The target was an acyl-CoA dehydrogenase/oxidase C-terminal domain-containing protein from Microbispora.

Target sequence: MTTAVLGSYPPLLDALHADVTSGGFVASPSGCVLASAEALGVAGPGRFSRFGLACVPASAGSARDDATAARFAEGLLALQHTVLRRTLAHTITRLGERVSEGTSLLARPQLQADLADVAMELQEEAAEPEEETGRDVRWARHQRLTSTGRVLLRLLGGYGMLAEGPGADLYLAEVAGNVYLQPGPDHRVRPETEDHHA

Starting minibinder: MKLSKDEKKLVLSFPEKYKEVVDFLKKNFKGGDKDALKDILAYAKQRLAERFIKRLKKRSKKKSVDDPSDPKTIVIFFFFLI

Here is the predicted structure of the unmutated complex.
Amino acid sequence: MTTAVLGSYPPLLDALHADVTSGGFVASPSGCVLASAEALGVAGPGRFSRFGLACVPASAGSARDDATAARFAEGLLALQHTVLRRTLAHTITRLGERVSEGTSLLARPQLQADLADVAMELQEEAAEPEEETGRDVRWARHQRLTSTGRVLLRLLGGYGMLAEGPGADLYLAEVAGNVYLQPGPDHRVRPETEDHHA
Amino acid sequence: MKLSKDEKKLVLSFPEKYKEVVDFLKKNFKGGDKDALKDILAYAKQRLAERFIKRLKKRSKKKSVDDPSDPKTIVIFFFFLI
């Protein structure tokens, strides 16, 4: 077991890739791989380069089978949950250290209610499904975890946006889930046709 | 008014579900203020009860949204919050 989440999501994502593929990478539904720039051997600027991630076209050797993709998807949800649990602990510490009007922010009823809601959401999402689940169920779980993370970021304020802080890891976990868990490729790619609701 | 088998199972699961939340929060509330933890747990109990009541309304033949004074809803809410 490598070091748990310490404010660095990319090594955890790399470990998940390696775990489900025995040393390779999992291709996303859109045909890309999201992993650390170091593991992919990529240098240079990119949207995620300041966080140490890169997204590149999947090689022929990348895993694309449904069973591996499902294991990876469940792993991403578990990583997101782990990052959220650590962020909750961090948020409690930070709110306890801050004093306003002579009392700790942890004593504020609205913040206590928010923390209770976060704890409830995380406990409910901790149980892994007993049977296989579809992409829609995993996507819904990802969306709930993401929403929970936004509550924590709001409670942390500007501190949560520091590159070395828990906000960066929450953002990266959200990005990874969006890349791998979002339902369906774009089957409506037709240049002459208008897009419609569906 | 009689609770269905599924409704009874849901009601009886509340103490165990609350215990799970308590255990989870204690593990993640390291070094925190004991008084704040107690208050947060009280909010969690209330919120969990609200979720259980919502689930019971949904399962009670989809009529539970008609009347917030429905005796079944009131009795269940009272049991959870005592």
């Amino acid at each position: 077991m490598t070091t748990a989440v310490l404010g660095s999501y990319p090594p955890l994502l790399d470990a998940l890739h390696a775990d489900v593929t025995s040393g390779g990478f999992v291709a996303s539904p859109s045909g890309c791989v999201l992993a650390s720039a170091e593991a992919l051997g990529v240098a240079g600027p990119g949207r995620f380069s300041r966080f140490g991630l890169a997204c590149v076209p999947a090689s022929a050797g990348s895993a694309r089978d449904d069973a591996t993709a499902a294991r990876f998807a469940e792993g991403l949800l578990a990583l997101q949950h782990t990052v959220l649990r650590r962020t909750l602990a961090h948020t409690i510490t930070r709110l306890g250290e801050r004093v306003s009007e002579g009392t700790s922010l942890l004593a504020r009823p609205q913040l206590q209610a928010d923390l209770a809601d976060v704890a409830m959401e995380l406990q409910e999402e901790a149980a892994e499904p007993e049977e296989e689940t579809g992409r829609d169920v995993r996507w819904a779980r990802h969306q709930r975890l993401t929403s929970t993370g936004r509550v924590l970021l709001r409670l942390l304020g500007g501190y949560g946006m520091l590159a070395e802080g828990p906000g960066a890891d929450l953002y990266l976990a959200e990005v990874a889930g969006n890349v791998y868990l979002q339902p369906g490729p774009d089957h409506r790619v037709r240049p002459e046709t208008e897009d419609h609701h569906a | 008014m009689k609770l269905s088998k599924d409704e009874k199972k849901l009601v009886l699961s509340f103490p165990e579900k609350y215990k799970e939340v308590v255990d989870f929060l204690k593990k993640n509330f390291k070094g925190g203020d004991k008084d704040a933890l107690k208050d947060i747990l009280a909010y969690a109990k209330q919120r969990l009860a609200e979720r259980f009541i919502k689930r019971l309304k949904k399962r009670s033949k989809k009529k539970s949204v008609d009347d917030p004074s429905d005796p079944k809803t009131i009795v269940i809410f009272f049991f959870f919050l005592i």

All structures here were computed, so read every effect on binding as a prediction rather than a measurement.

The first candidate combined Phe29Met in the binder's first helix with Leu48Glu in its second, and predicted binding was greatly reduced relative to the starting baseline. Phe29 had rested against the target's Ile92 and Leu106, and Leu48 against its Met120. The candidate could not be placed reliably on the target, so its new contacts were unknown. A carboxylate beside a greasy methionine was a plausible problem, but losing the aromatic ring could also have mattered.

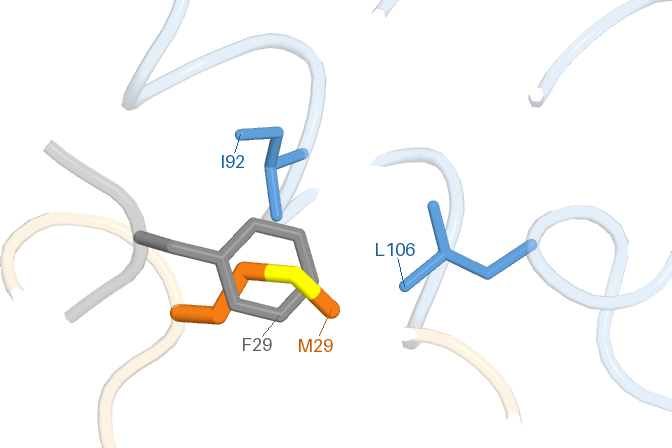
Phe29Met beside target Ile92 and Leu106, with the old side chain in gray, the new one in orange and target residues in blue. Here and below, any dashes link polar atoms that lie close in one sampled model; a bond that most other predictions lack is treated as absent in the text.

With Tyr43Leu and Arg47Ile, both in the second helix, the modelled interface deteriorated sharply. Tyr43 had lain across target Pro109, Gln112 and Ala113, while Arg47 had touched target Met120 and formed a salt bridge with Asp117. No dependable binding mode remained. Leucine lacks tyrosine's broad face and isoleucine cannot pair with an acid, so either swap could have been responsible.

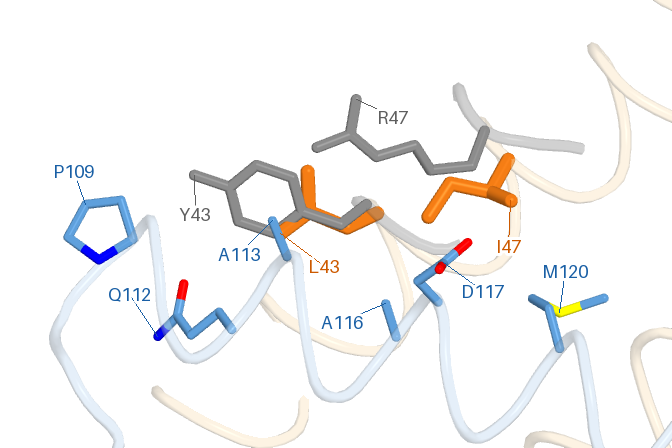
Tyr43Leu and Arg47Ile with target Pro109, Gln112, Ala113, Ala116, Asp117 and Met120.

Ala36Asn plus Ala44Glu, on the same helix, gave a much poorer predicted binder. The two alanines had met target Leu106 and Met120, respectively, and their larger, polar replacements left the docking uncertain. As in the first candidate, a glutamate had been introduced near Met120, perhaps where there was little room, although its effect could not be separated from the asparagine's.

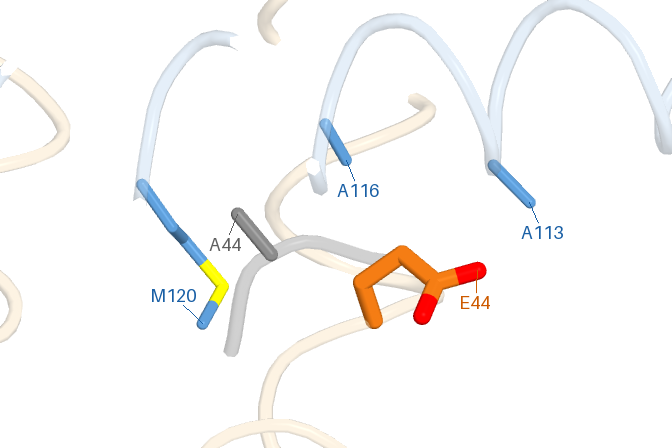
Ala44Glu overlaid on the baseline's pose, near target Ala113, Ala116 and Met120.

The candidate carrying Val21Ser and Ala36Phe underperformed badly in silico. Val21, on the first helix, had nestled against target Met120 and Gln123, and Ala36 against target Leu106. Serine may have given up useful nonpolar surface, or phenylalanine may have crowded its site. With no trustworthy complex to inspect, both remained guesses, and the starting design stayed the baseline.

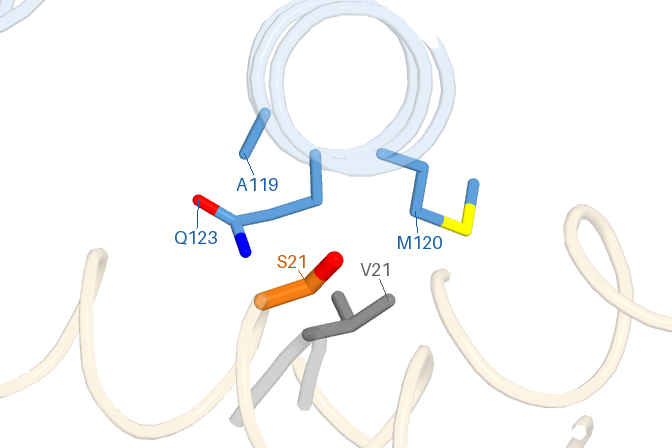
Val21Ser next to target Ala119, Met120 and Gln123.

Ala36Asp was tried alone, and predicted binding improved. The binder's aspartate kept the contact with target Leu106 and also reached Ala107. That extra reach may have explained the gain, since no salt bridge appeared for the new charge. Position 36 evidently could accept something larger and more polar than alanine, and this candidate became the baseline.

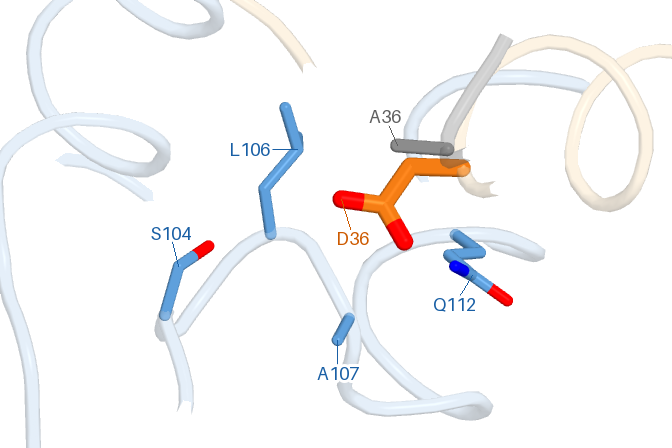
Ala36Asp among target Ser104, Leu106, Ala107 and Gln112.

Phe14Tyr, in the first helix, was expected to make a weaker binder and was dropped. Neither ring made a lasting contact with the target, so the contacts did not explain why an added hydroxyl hurt.

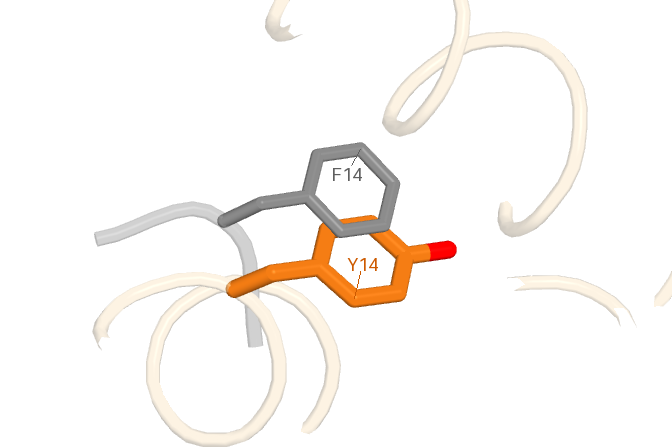
Phe14Tyr on the binder, with no target residue near enough to be drawn.

Phe24Tyr, Phe29Met and Arg47His came together, and predicted binding fell far below the baseline's. Phe24 had sat among target Arg85, Leu88, Ala119 and Leu122, a largely nonpolar site where a hydroxyl might be costly to bury. The other swaps removed the ring facing target Ile92 and Leu106 and the arginine paired with target Asp117. No convincing arrangement emerged, and no single swap could be blamed.

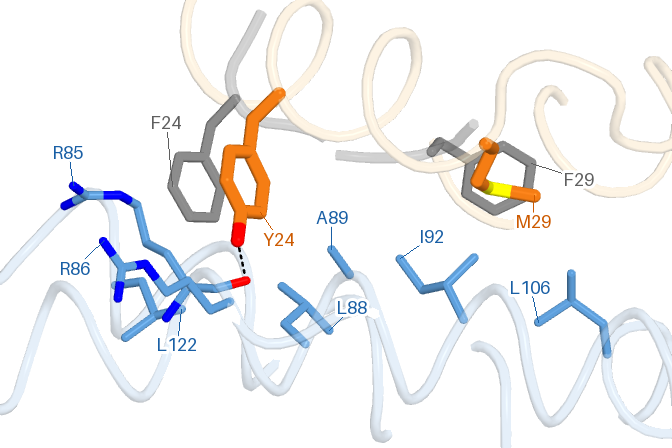
Phe24Tyr and Phe29Met with target residues including Arg85, Leu88, Ile92, Leu106 and Leu122.

Lys17Met, on its own in the first helix, underperformed the baseline in silico. The lysine had only grazed target Ala127, whereas methionine lay against Gln123 and Glu124. Meanwhile, the binder's Phe24 lost touch with target Leu122. That loss, or the removal of a positive charge near an acidic stretch of the target, may have outweighed the new contacts. The baseline stood.

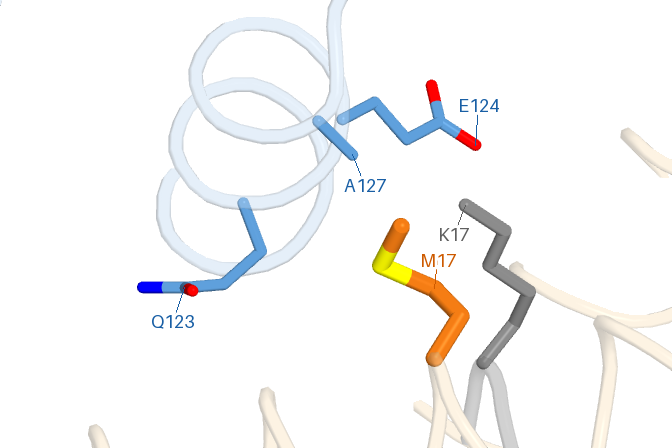
Lys17Met alongside target Gln123, Glu124 and Ala127.

The next candidate combined Lys8Met, Lys17Met and Arg47Ser, and the modelled interface improved. Position 8, in the first helix, had no persistent target contact before or after, and Met17 leaned on target Gln123. Ser47 replaced the arginine's salt bridge to target Asp117 with a hydrogen bond and stayed against Met120. The binder's Arg51 now engaged Asp117 through both a salt bridge and a hydrogen bond to its backbone. Binder Val21 gained target Ala119, while Phe24 lost both Ala119 and Leu122.

One reading was that the small serine made room for Arg51, a helical turn away, to reach the acid. Since Lys17Met alone had been unfavorable, the gain presumably depended on at least one of the other swaps, but neither was isolated. All three were carried forward.

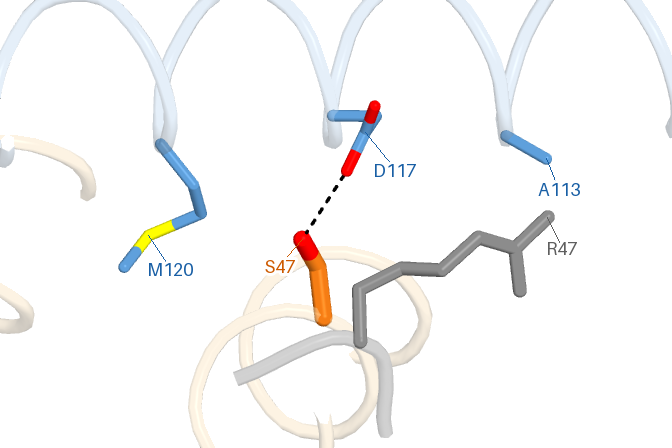
Arg47Ser facing target Ala113, Asp117 and Met120.

Met17His, Leu25Met and Gly32Leu together produced a far poorer predicted binder. Met17 had contacted target Gln123, Leu25 on the first helix had brushed target Ile92 and Ala119, and Gly32 in the following loop had had no regular partner. The candidate found no credible placement. Replacing glycine might have restricted the loop, but the two helix swaps were equally open to suspicion.

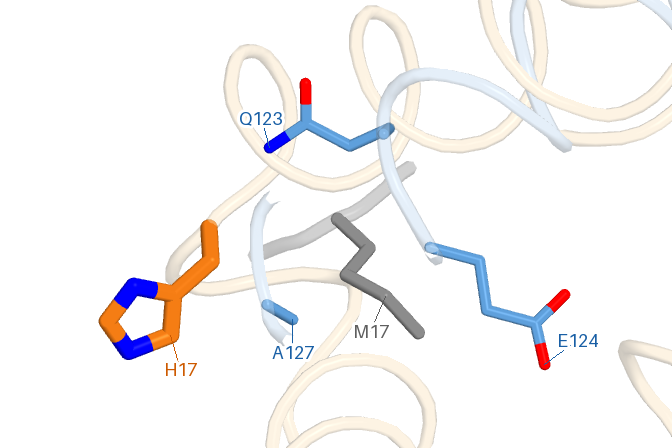
Met17His superimposed on the baseline's pose, with target Gln123, Glu124 and Ala127.

Leu48Lys alone reduced predicted binding severely. The leucine had been in contact with target Met120, and with lysine there the binder no longer docked convincingly. Together with the earlier candidate containing Leu48Glu, this suggested that position 48 needed a hydrophobic side chain, because covering methionine with either charge would cost hydration and return little.

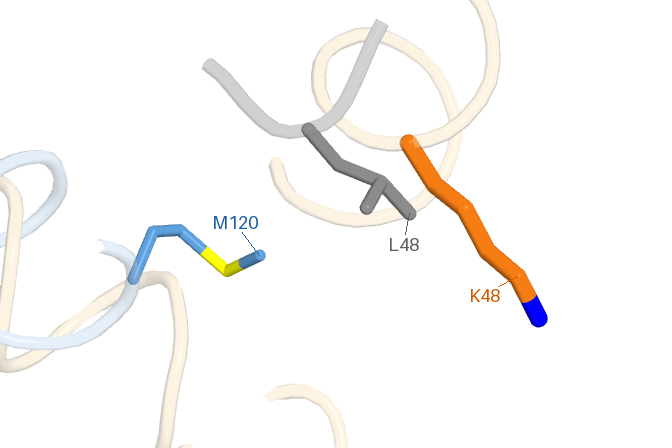
Leu48Lys laid onto the baseline's pose beside target Met120.

After Gly31Tyr in the loop and Ala44Gln in the second helix, the modelled interface deteriorated greatly. Gly31 had made no consistent target contact, while Ala44 had sat against target Met120. The new geometry was too uncertain to interpret. Both candidates that enlarged Ala44 had now fared badly, which fitted a tight space there, though each carried a second swap.

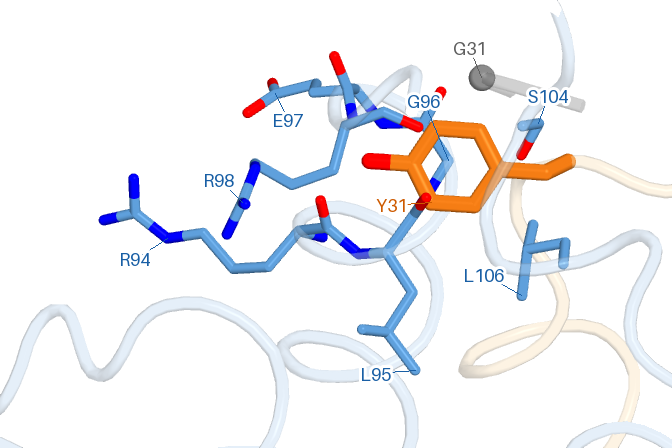
Gly31Tyr overlaid on the baseline's pose, near target Arg94 through Arg98, Ser104 and Leu106.

A candidate with Phe29Tyr and Arg51Glu was expected to be a much weaker binder. Arg51 had formed salt bridges with target Asp117, Glu121 and Glu124 while lying along Met120. A glutamate facing those acids would probably be repelled, which could explain why no well-defined complex formed. Still, the hydroxyl added near target Ile92 and Leu106 might have contributed. Neither swap was kept.

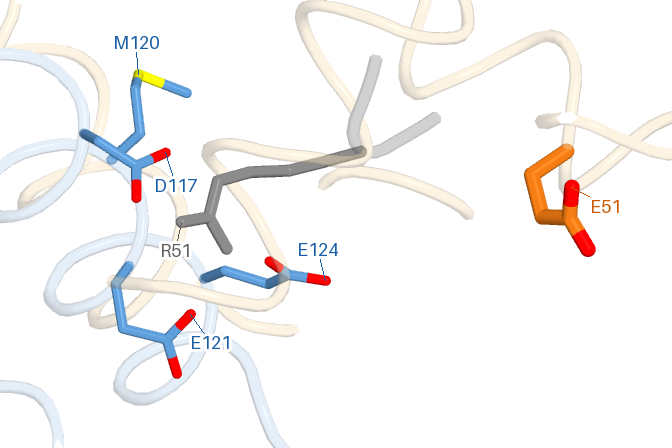
Arg51Glu placed on the baseline's pose, opposite target Asp117, Met120, Glu121 and Glu124.

Leu25Phe with Gly32Gln outperformed the baseline in silico. Where leucine had only skimmed target Ile92 and Ala119, phenylalanine settled against both, along with Leu115 and Ala116. Gln32 gave the binder's loop a contact with target Leu106, although binder Ile40 lost target Ala116. The larger ring seemed to fill a hydrophobic hollow, but both swaps added contacts and the credit could not be divided. Both entered the baseline.

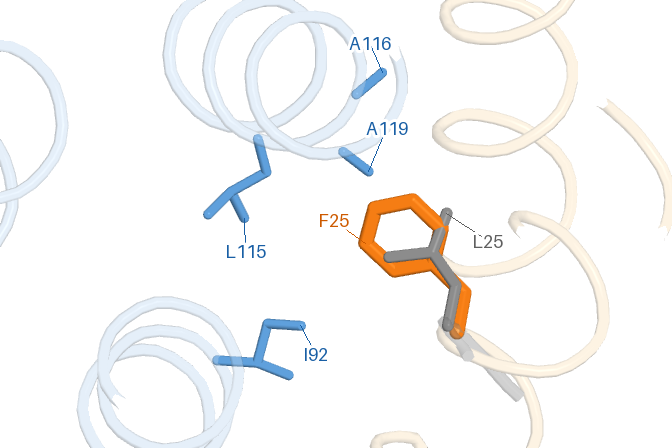
Leu25Phe among target Ile92, Leu115, Ala116 and Ala119.

Pairing Phe29Met with Asp39Lys gave a better predicted binder, and both swaps were kept. Met29 touched target Ile92 and Leu106 more lightly than the ring had. On the second helix, however, Lys39 lay against target Gln112, which aspartate had hardly reached, and binder Asp36 gained a hydrogen bond to that glutamine. The benefit may have arisen around Gln112, though neither swap was tested alone. Methionine's acceptance here suggested that the earlier Phe29Met candidates had suffered from their other swaps, or from lacking Phe25 and Gln32, which now covered the same target residues.

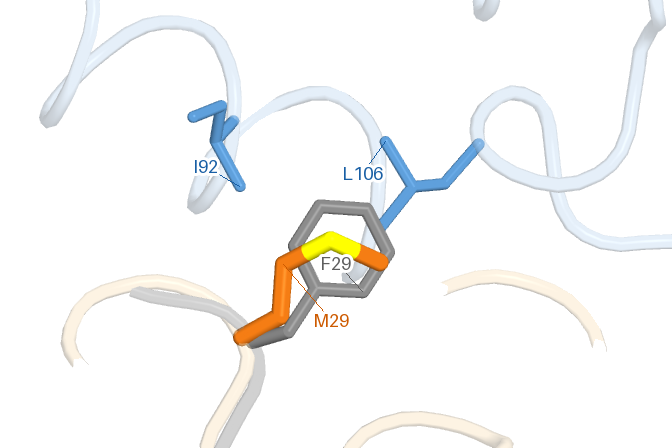
Phe29Met shown with target Ile92 and Leu106.

Phe52Thr, in the second helix, left predicted binding essentially unchanged. Neither side chain held a contact with the target, consistent with a position outside the interface, and the baseline retained Phe52.

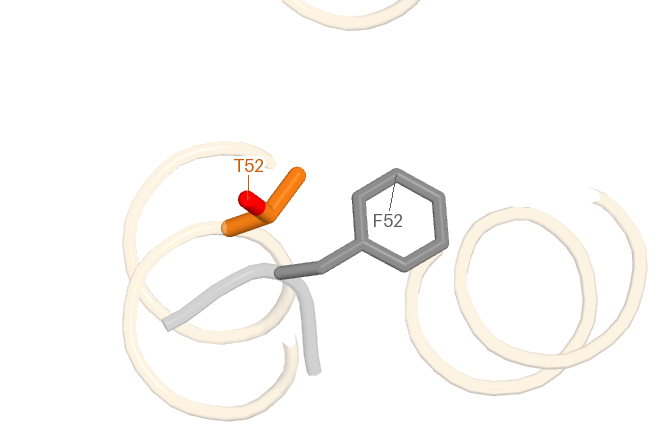
Phe52Thr on the binder, with no target residue within drawing distance.

The best design overall carried Lys8Met, Lys17Met, Leu25Phe, Phe29Met, Gly32Gln, Ala36Asp, Asp39Lys and Arg47Ser. It was a far better predicted binder than the start, with a confidently modelled interface.

Its sequence: MKLSKDEMKLVLSFPEMYKEVVDFFKKNMKGQDKDDLKKILAYAKQSLAERFIKRLKKRSKKKSVDDPSDPKTIVIFFFFLI

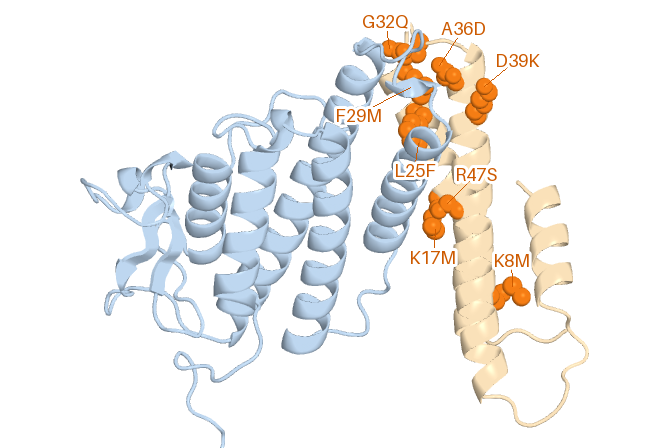
The whole final complex, with the target in pale blue, the binder in pale orange and side chains that differ from the start as orange spheres.

For this target, the predictions favored a hydrophobic center with polar partners around it. On the binder's first helix, that meant phenylalanines at 24 and 25 covering the target's Leu88, Ile92, Leu115 and Ala119. Around target Met120, they favored nonpolar Val21 and Leu48 and a small residue at 44, with the clearest evidence for Leu48. The target's acidic Asp117, Glu121, Glu124 and Glu128 were best met by binder Arg51 and Arg55, with a small hydrogen-bonding serine at 47. At the other end, binder Gln32 met target Leu106, while Asp36, Lys39, Ile40 and Tyr43 gathered around target Gln112.

The predictions argued against charge at binder position 48 and, less directly because the swaps came in combinations, against an acid at 51, bulk at 44, serine at 21 or losing the ring at 43. They also gave no support to turning the binder's phenylalanines at 14, 24 or 29 into tyrosine.